# A nanobody against a bacterial pathogenicity locus protein

The target was the bacterial protein Pathogenicity locus, or possibly one domain of it: MKNKKNQIKSDLLNIPGVGKSISRDLREVGIKKISDLKEKNPDELYRKLCSIRNAKIDRCVLYVFRCAVYFASNQQHQPELLRWWNWKDDR

Here is the starting nanobody, numbered sequentially along the chain: QLQLVESGGGLVQAGGSLRLSCTASGSTRHMGWFRQGPGKEREFVAYIIISLGTTYYADSVKGRFTISRDNAKNTLYLQMNSLKSEDTAVYYCAAVADDPTYGEEVWGKGTRVTVSS

Computed backbone of the complex, before any changes:
């Protein structure tokens, strides 16, 4: 027998800074699981989301996307880089 | 409306041990400990990704502090061993709620740890 409840939960929710709302945003731009983020361009994902929503989306979502791509693309992580606000624009 | 309540802070002698607790009022996916010493910025201490069991530690506490979780009690722990005066700080629990809001951490009010020499 399959454990259906555990199989419904998204791997995306394991990403630091990603709650239910951000995981929904990621699914809208074609990201269903953590491995789908490997080598993706987070700025392109964010722009695609803005286009789909036809709305200006808080740039903090972009910073969370950058953190999520970093998380998915590396086997080891620096703790500071798991904090999504450290991914804000430099200028 | 996730709420976090820290406890277990106090006065302890250098070289001693202390265990901090953080009880969450609701479901969480990620939790961590942060601290702010006198005149310093808030800094990362330890973090856990609950479903994966993966833990992260600041270099300054590696080998001395252990983060763990009791799923039945919805409680996060920080076991602090070999305490030093530089560990004196207000320790904050933070968590990401399992709810529709994006990206933001909820913070407890903190618990004070004072390490006397």
């Amino acid at each position: 027998m399959k454990n259906k409840k555990n199989q419904i939960k998204s791997d995306l929710l394991n990403i630091p800074g990603v709650g239910k709302s951000i995981s929904r945003d990621l699914r809208e731009v074609g990201i269903k699981k953590i491995s789908d983020l490997k080598e993706k361009n987070p700025d392109e994902l964010y722009r695609k989301l803005c286009s789909i929503r036809n709305a200006k989306i808080d740039r903090c979502v972009l910073y969370v996307f950058r953190c999520a791509v970093y998380f998915a693309s590396n086997q080891q992580h620096q703790p500071e880089l798991l904090r999504w606000w450290n991914w804000k624009d430099d200028r | 409306q996730l709420q976090l309540v820290e406890s277990g802070g106090g006065l302890v002698q250098a070289g001693g041990s202390l265990r901090l607790s953080c009880t969450a009022s609701g479901s969480t996916r990620h939790m961590g400990w942060f601290r702010q010493g006198p005149g310093k910025e808030r800094e990362f201490v330890a973090y856990i990704i609950i479903s994966l069991g993966t833990t992260y530690y600041a270099d300054s506490v590696k080998g001395r502090f252990t983060i763990s979780r009791d799923n039945a009690k919805n409680t996060l722990y920080l076991q602090m061993n070999s305490l030093k005066s530089e560990d004196t700080a207000v320790y904050y629990c933070a968590a990401v709620a399992d709810d529709p809001t994006y990206g933001e951490e909820v913070w407890g009010k903190g618990t004070r740890v004072t390490v006397s020499s």

Every structure and binding outcome here was estimated by computation, and none was measured.

## The face opposite target Phe71 and His77

Let's begin with Y56E. The binder's Tyr56 hydrogen-bonded to target His77 and rested against both His77 and Leu82. This mutant's affinity was estimated to be lower than that of the starting design, our baseline. No reliable structure of the complex emerged, but a charged glutamate was presumably a poor substitute for a ring lying against histidine and leucine.

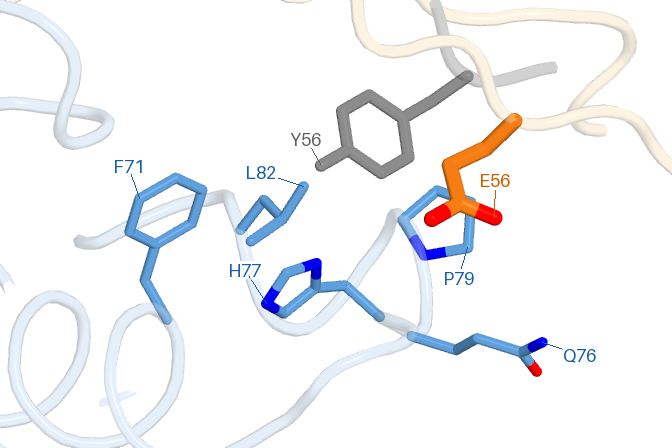
Y56E near target Phe71, His77, Pro79 and Leu82, with the old side chain gray, the new one orange and target residues blue. Only one of the repeated predictions is pictured each time, with dashes for its possible hydrogen bonds; the text goes by what most predictions agree on, which may be fewer bonds.

Next came I49Y, at a binder isoleucine that nestled against target Pro16 and Phe71. The mutation was likely detrimental to binding, and we kept the baseline. The mutant could not be placed with confidence; perhaps this nonpolar patch had too little room for a tyrosine.

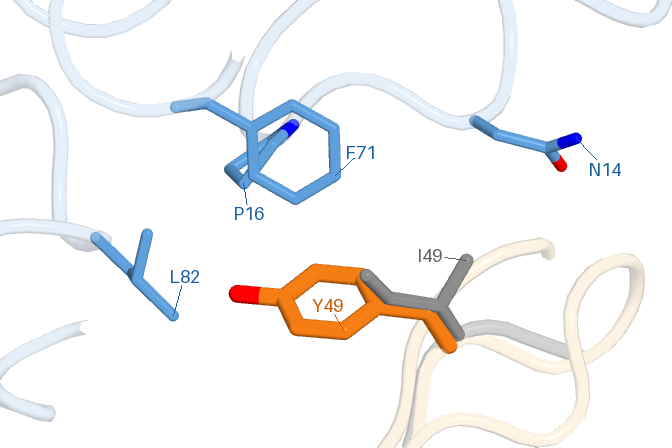
I49Y with target Asn14, Pro16, Phe71 and Leu82.

## The loops facing target Ser21 and Asn14

Now consider T101E, in CDR3, where the binder's threonine only grazed target Gly19 and Ser21. The predicted strength of binding grew greatly, and this mutant became the baseline.

The binder shifted, and its Glu101 formed salt bridges with target Lys20 and Arg24, lay against Lys20, and made backbone-to-backbone hydrogen bonds with Lys20 and Ser21. Target Lys20 also gained a salt bridge to binder Asp99 and a backbone bond to binder Pro100, while binder Arg29 gained a hydrogen bond to target Asn14. In exchange, binder Tyr102 left target Ile22 and Val61, and binder Gly103 lost its bond to target Trp84. Pairing a long acidic side chain with a basic stretch of helix apparently outweighed those losses.

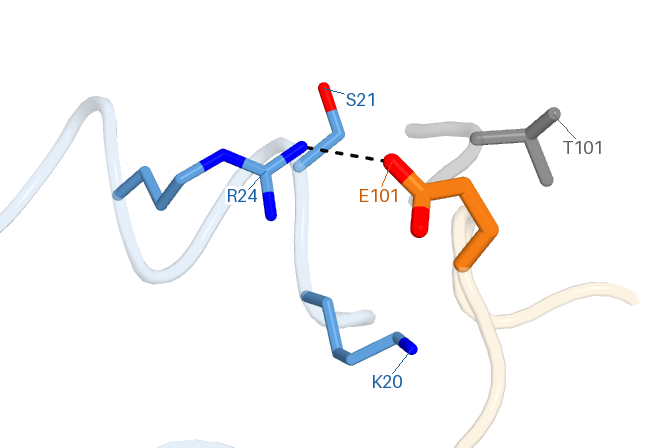
T101E with target Lys20, Ser21 and Arg24.

With Glu101 in place, L52G removed a CDR2 side chain that leaned on target Asn14. Predicted affinity fell far below the baseline. There was no dependable pose to inspect, but glycine offers no side chain for packing and may also have loosened the loop.

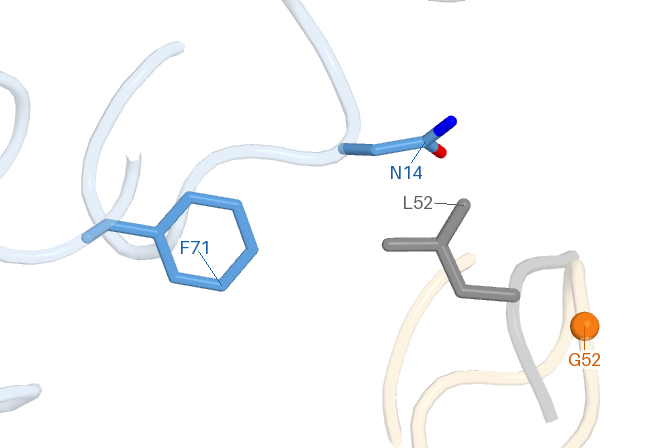
L52G, overlaid on the baseline pose, with target Asn14 and Phe71.

What about L52T, which gave that same contact with target Asn14 to a small, polar side chain? It probably impaired binding severely. The new contacts were uncertain, though threonine may have been too short to cover the surface that leucine reached.

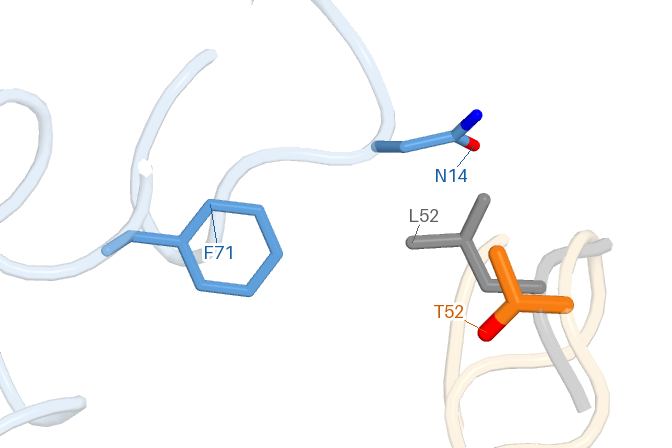
L52T, overlaid on the baseline pose, with target Asn14 and Phe71.

Back in CDR3, Y102L replaced a tyrosine that now lay against target Ser21. The mutant's affinity was estimated to be far lower than the baseline's, and no convincing complex was found. Leucine kept some hydrophobic bulk, so the flat ring or its hydroxyl may have mattered.

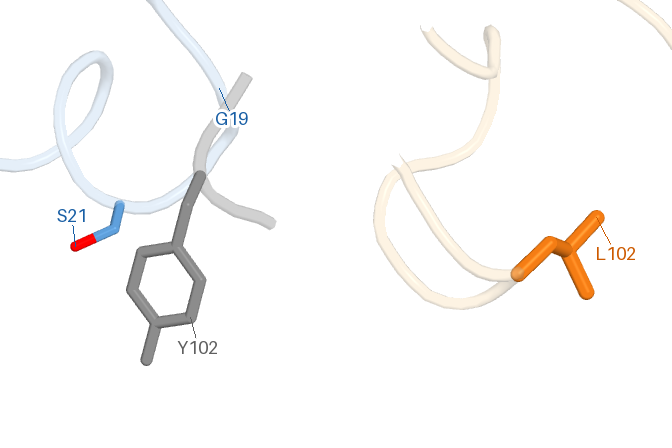
Y102L, overlaid on the baseline pose, with target Gly19 and Ser21.

L52I exchanged the binder's leucine beside target Asn14 for its isomer. This was likely very detrimental to binding, so Leu52 stayed. The pose was unresolved, but notice that isoleucine has the same size as leucine and branches closer to the backbone. Together with glycine and threonine, it suggested that this position needed leucine's particular shape.

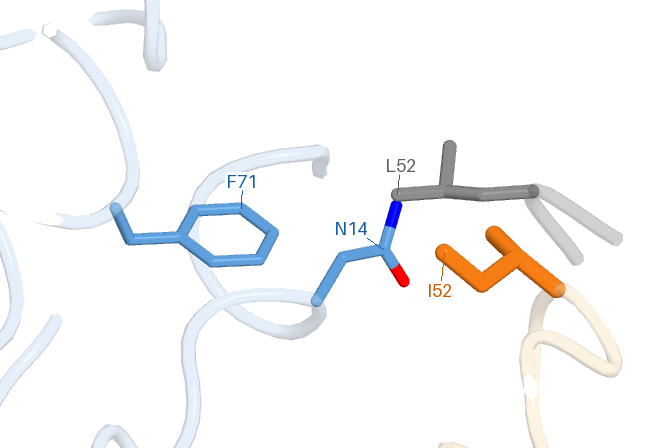
L52I with target Asn14 and Phe71.

## Polar and charged contacts across the interface

D99E lengthened the binder aspartate that touched target Lys20 and formed a salt bridge with it. The computed strength of binding shrank sharply. No trustworthy structure showed why. Since the charge was unchanged, the extra methylene may have disturbed the local geometry of CDR3.

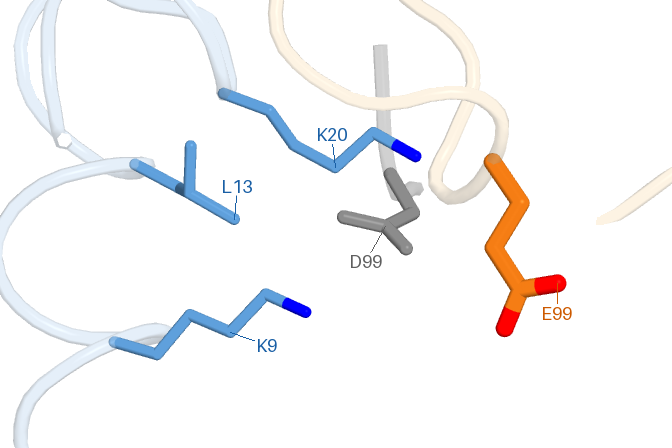
D99E, overlaid on the baseline pose, with target Lys9, Leu13 and Lys20.

Y56R put a positive charge in place of the binder ring that met target His77 and Leu82. Predicted affinity fell steeply against the baseline, and the binder's placement was uncertain. Neither charge had served here, which suggested that the site favored tyrosine's combination of flat packing and hydrogen bonding.

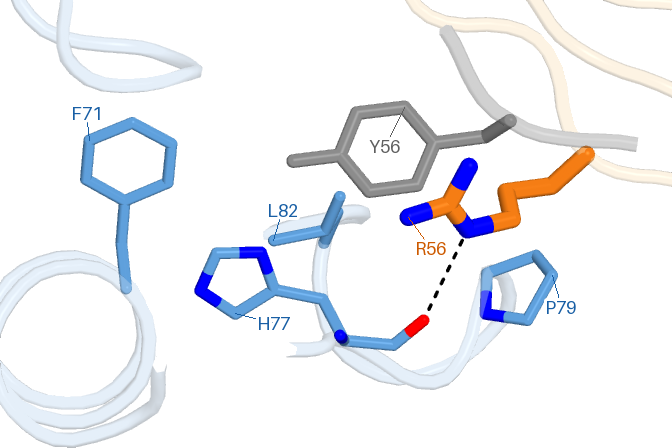
Y56R with target Phe71, His77, Pro79 and Leu82.

Over in CDR1, R29T shortened an arginine that lay along target Leu13 and hydrogen-bonded to target Asn14. The mutation probably weakened binding a great deal. We had no firm view of the new contacts, but threonine presumably lacked the reach to keep the old ones, and it also gave up the charge.

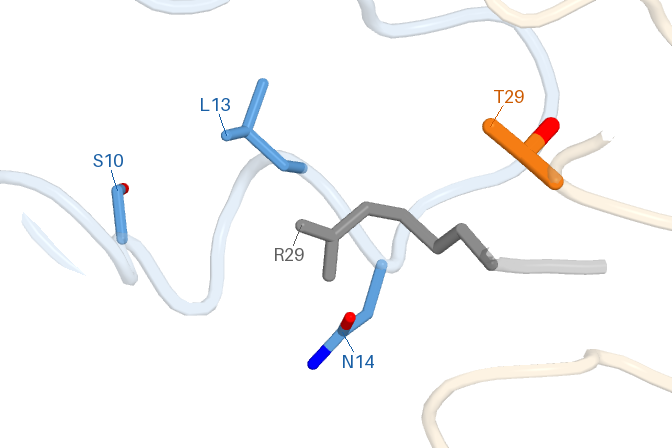
R29T with target Ser10, Leu13 and Asn14.

Y102I swapped the binder's ring at target Ser21 for a side chain branched near the backbone. Affinity was estimated to be far below that of the baseline, with no reliable pose. As with leucine, hydrophobic character alone seemed unable to stand in for tyrosine.

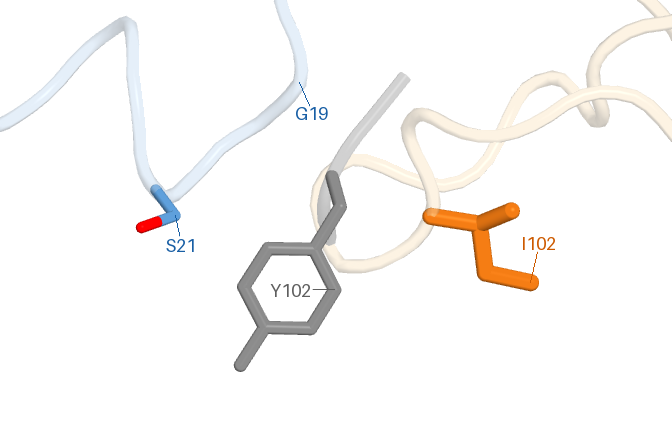
Y102I, overlaid on the baseline pose, with target Gly19 and Ser21.

Then came E105Q, at the binder glutamate that formed a salt bridge with target Arg83. It was likely highly detrimental to binding. The complex could not be modelled with confidence, but glutamine keeps nearly the same shape without the charge, so the missing ion pair was the natural explanation.

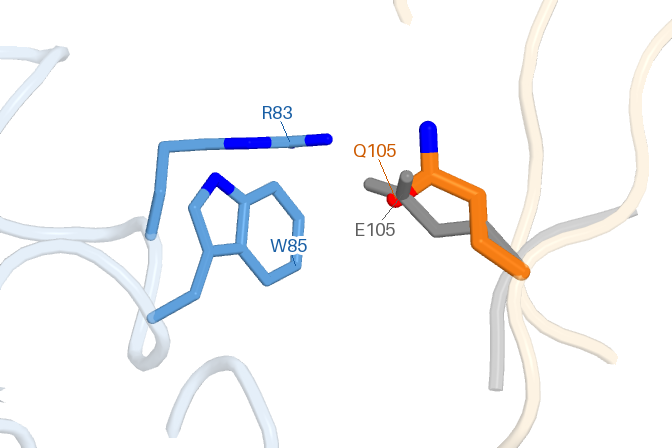
E105Q, overlaid on the baseline pose, with target Arg83 and Trp85.

## CDR3 along the target helix at Lys20

E101Y put an aromatic ring where the binder's glutamate bridged to target Lys20 and Arg24 and bonded to the target backbone. The predicted strength of binding shrank, and Glu101 stayed.

In a shifted pose, binder Tyr101 packed against target Ser21, Ile22 and Val61, hydrogen-bonded to target Asp25, and made a backbone bond with target Gly19. Binder Tyr47 picked up target Leu82, but binder Arg29 and His30 lost contacts with target Asn14. The new packing seemingly repaid only part of what went with the salt bridges.

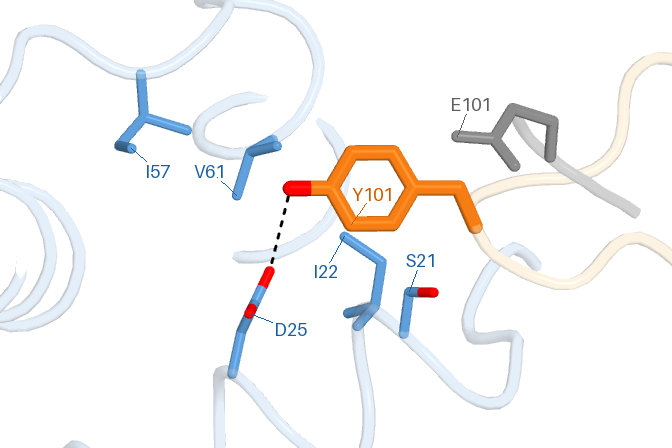
E101Y, with the baseline binder overlaid on the new pose, near target Ser21, Ile22, Asp25 and Val61.

D99W brought a large indole to the place where the binder's aspartate paired with target Lys20. Predicted affinity fell far below the baseline. The binder moved, and its Trp99 merely brushed target Gly19. Target Lys20 also lost its backbone bonds to binder Pro100 and Glu101, and its salt bridge to the latter. Both replacements for Asp99 were larger, so this loop may have needed a compact residue here to hold its neighbors in position.

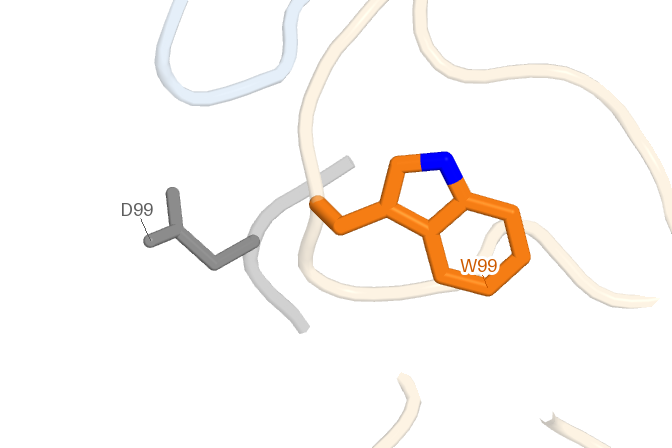
D99W, with the baseline binder overlaid on the new pose and no target residue near enough to draw.

With Y102Q, a flexible amide replaced the binder ring beside target Ser21. This probably impaired binding badly. The new contacts could not be established, but an ability to hydrogen-bond was apparently not enough without the ring.

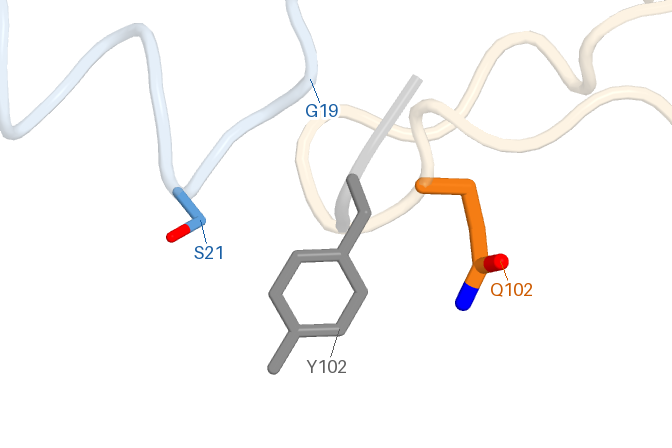
Y102Q, overlaid on the baseline pose, with target Gly19 and Ser21.

E101D kept the binder's charge facing target Lys20 and Arg24 while trimming one methylene. The mutant's affinity was estimated to be much lower than the baseline's. The pose changed, and binder Asp101 hydrogen-bonded to target Ser21 and the backbone of target Gly19, with no salt bridge. Binder Arg29 also left target Leu13 and Asn14 for the backbone of target Val18. The charge seemed useful only with glutamate's reach.

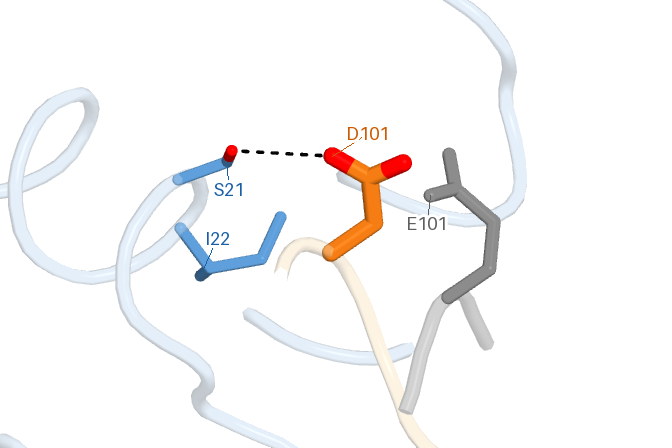
E101D, with the baseline binder overlaid on the new pose, near target Ser21 and Ile22.

Y102T kept a hydroxyl but removed the binder ring that rested on target Ser21. It was likely very harmful to binding, and gave no credible pose. Every nonaromatic replacement here had fared poorly. The modest contact with the target hardly explained that; the ring might also have helped shape CDR3.

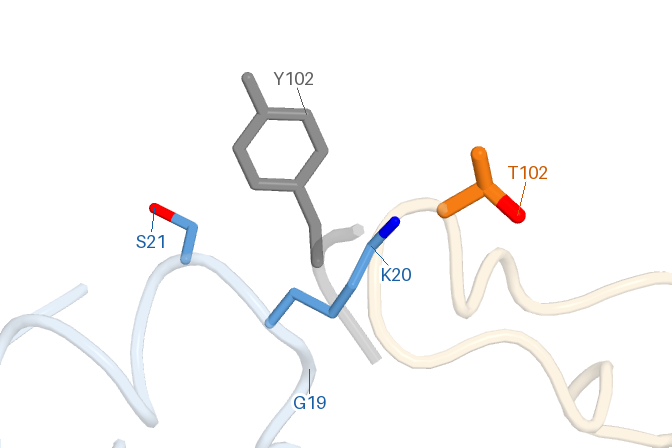
Y102T, overlaid on the baseline pose, with target Gly19, Lys20 and Ser21.

Now take P100S, at a binder proline whose backbone hydrogen-bonded to that of target Lys20. The predicted strength of binding grew substantially, and the baseline became T101E/P100S.

Binder Ser100 kept the backbone bond, and the changes appeared elsewhere. Binder Leu52 gained packing against target Lys9 and Phe71, and binder His30 traded its packing against target Asn14 for a hydrogen bond to that residue's backbone. Releasing proline's constraint may have let the other loops settle more closely. Notice, too, that binder Asp99 lost its packing and salt bridge with target Lys20, so that ion pair was apparently dispensable.

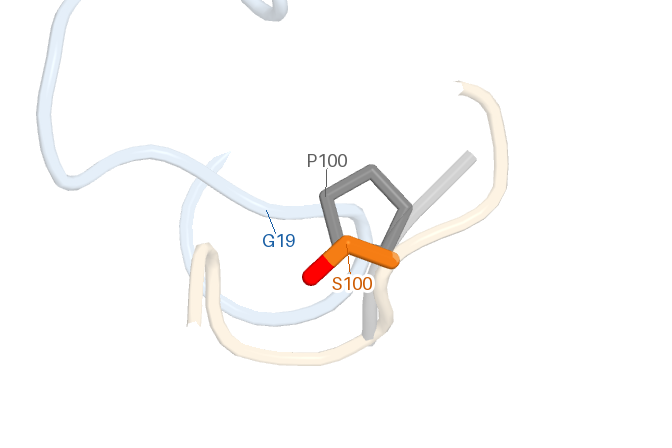
P100S with target Gly19.

## CDR2 beside target Ile8 and Asn14

S51N enlarged a binder serine that hydrogen-bonded to target Asn14. Predicted affinity rose relative to the baseline, and the mutation was kept. Binder Asn51 still bonded to target Asn14 and now also touched target Ile8. The longer polar side chain plausibly added contact surface while doing serine's old job.

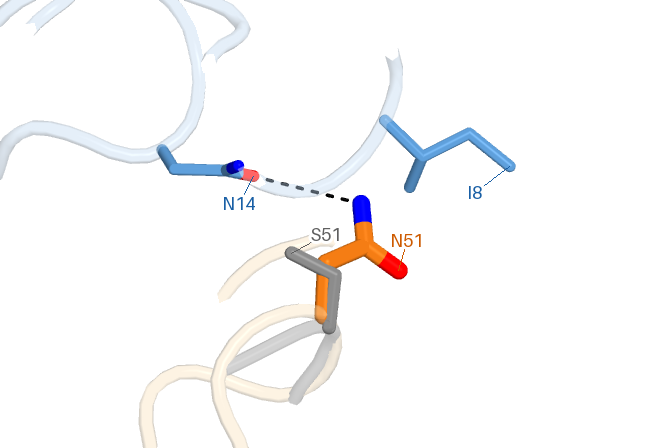
S51N with target Ile8 and Asn14.

## The interface as a whole

The best design of the series was S51N/P100S/T101E, with a confidently modelled interface and far better predicted binding than the start: QLQLVESGGGLVQAGGSLRLSCTASGSTRHMGWFRQGPGKEREFVAYIIINLGTTYYADSVKGRFTISRDNAKNTLYLQMNSLKSEDTAVYYCAAVADDSEYGEEVWGKGTRVTVSS

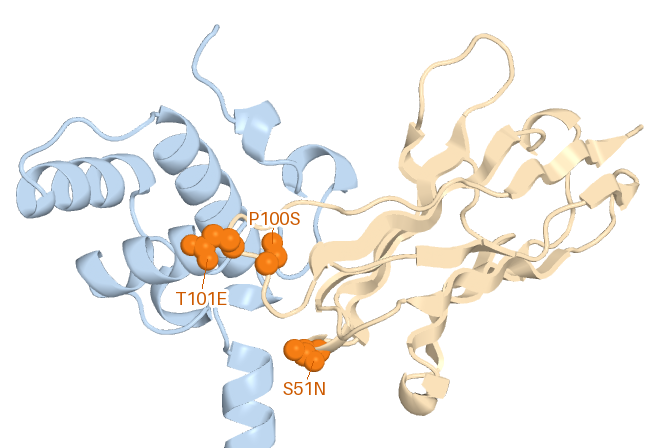
The final complex, with the target pale blue, the binder pale orange and side chains that differ from the start as orange spheres.

So what did this target want from a binder? At its basic residues, the predictions favored well-placed acids: binder Glu101 for target Lys20 and Arg24, and binder Glu105 for target Arg83. Around them in CDR3, they favored a compact Asp99, serine over proline at 100, and tyrosine at 102, with the loop's backbone bonded to that of target Lys20 and Ser21.

Around target Asn14, they favored hydrogen-bonding side chains with enough reach, namely binder Asn51 and Arg29, the latter also bridging to target Asp11 in the final model. Beside these sat closely fitted nonpolar residues, binder Ile49 and Leu52, both against target Phe71, while binder Tyr56 covered target His77 and Leu82. Binder His30, Phe34 and Phe44 met target Asn14, Arg83 and Pro79 respectively, but were never varied.

The predictions disfavored a charge at binder position 56, added bulk at 49 or 99, a short side chain at 29, and loss of the ring at 102. Above all, they argued for caution with swaps that look conservative: L52I, D99E, E101D and E105Q each carried a large predicted cost, so branching, length and charge all appeared to matter.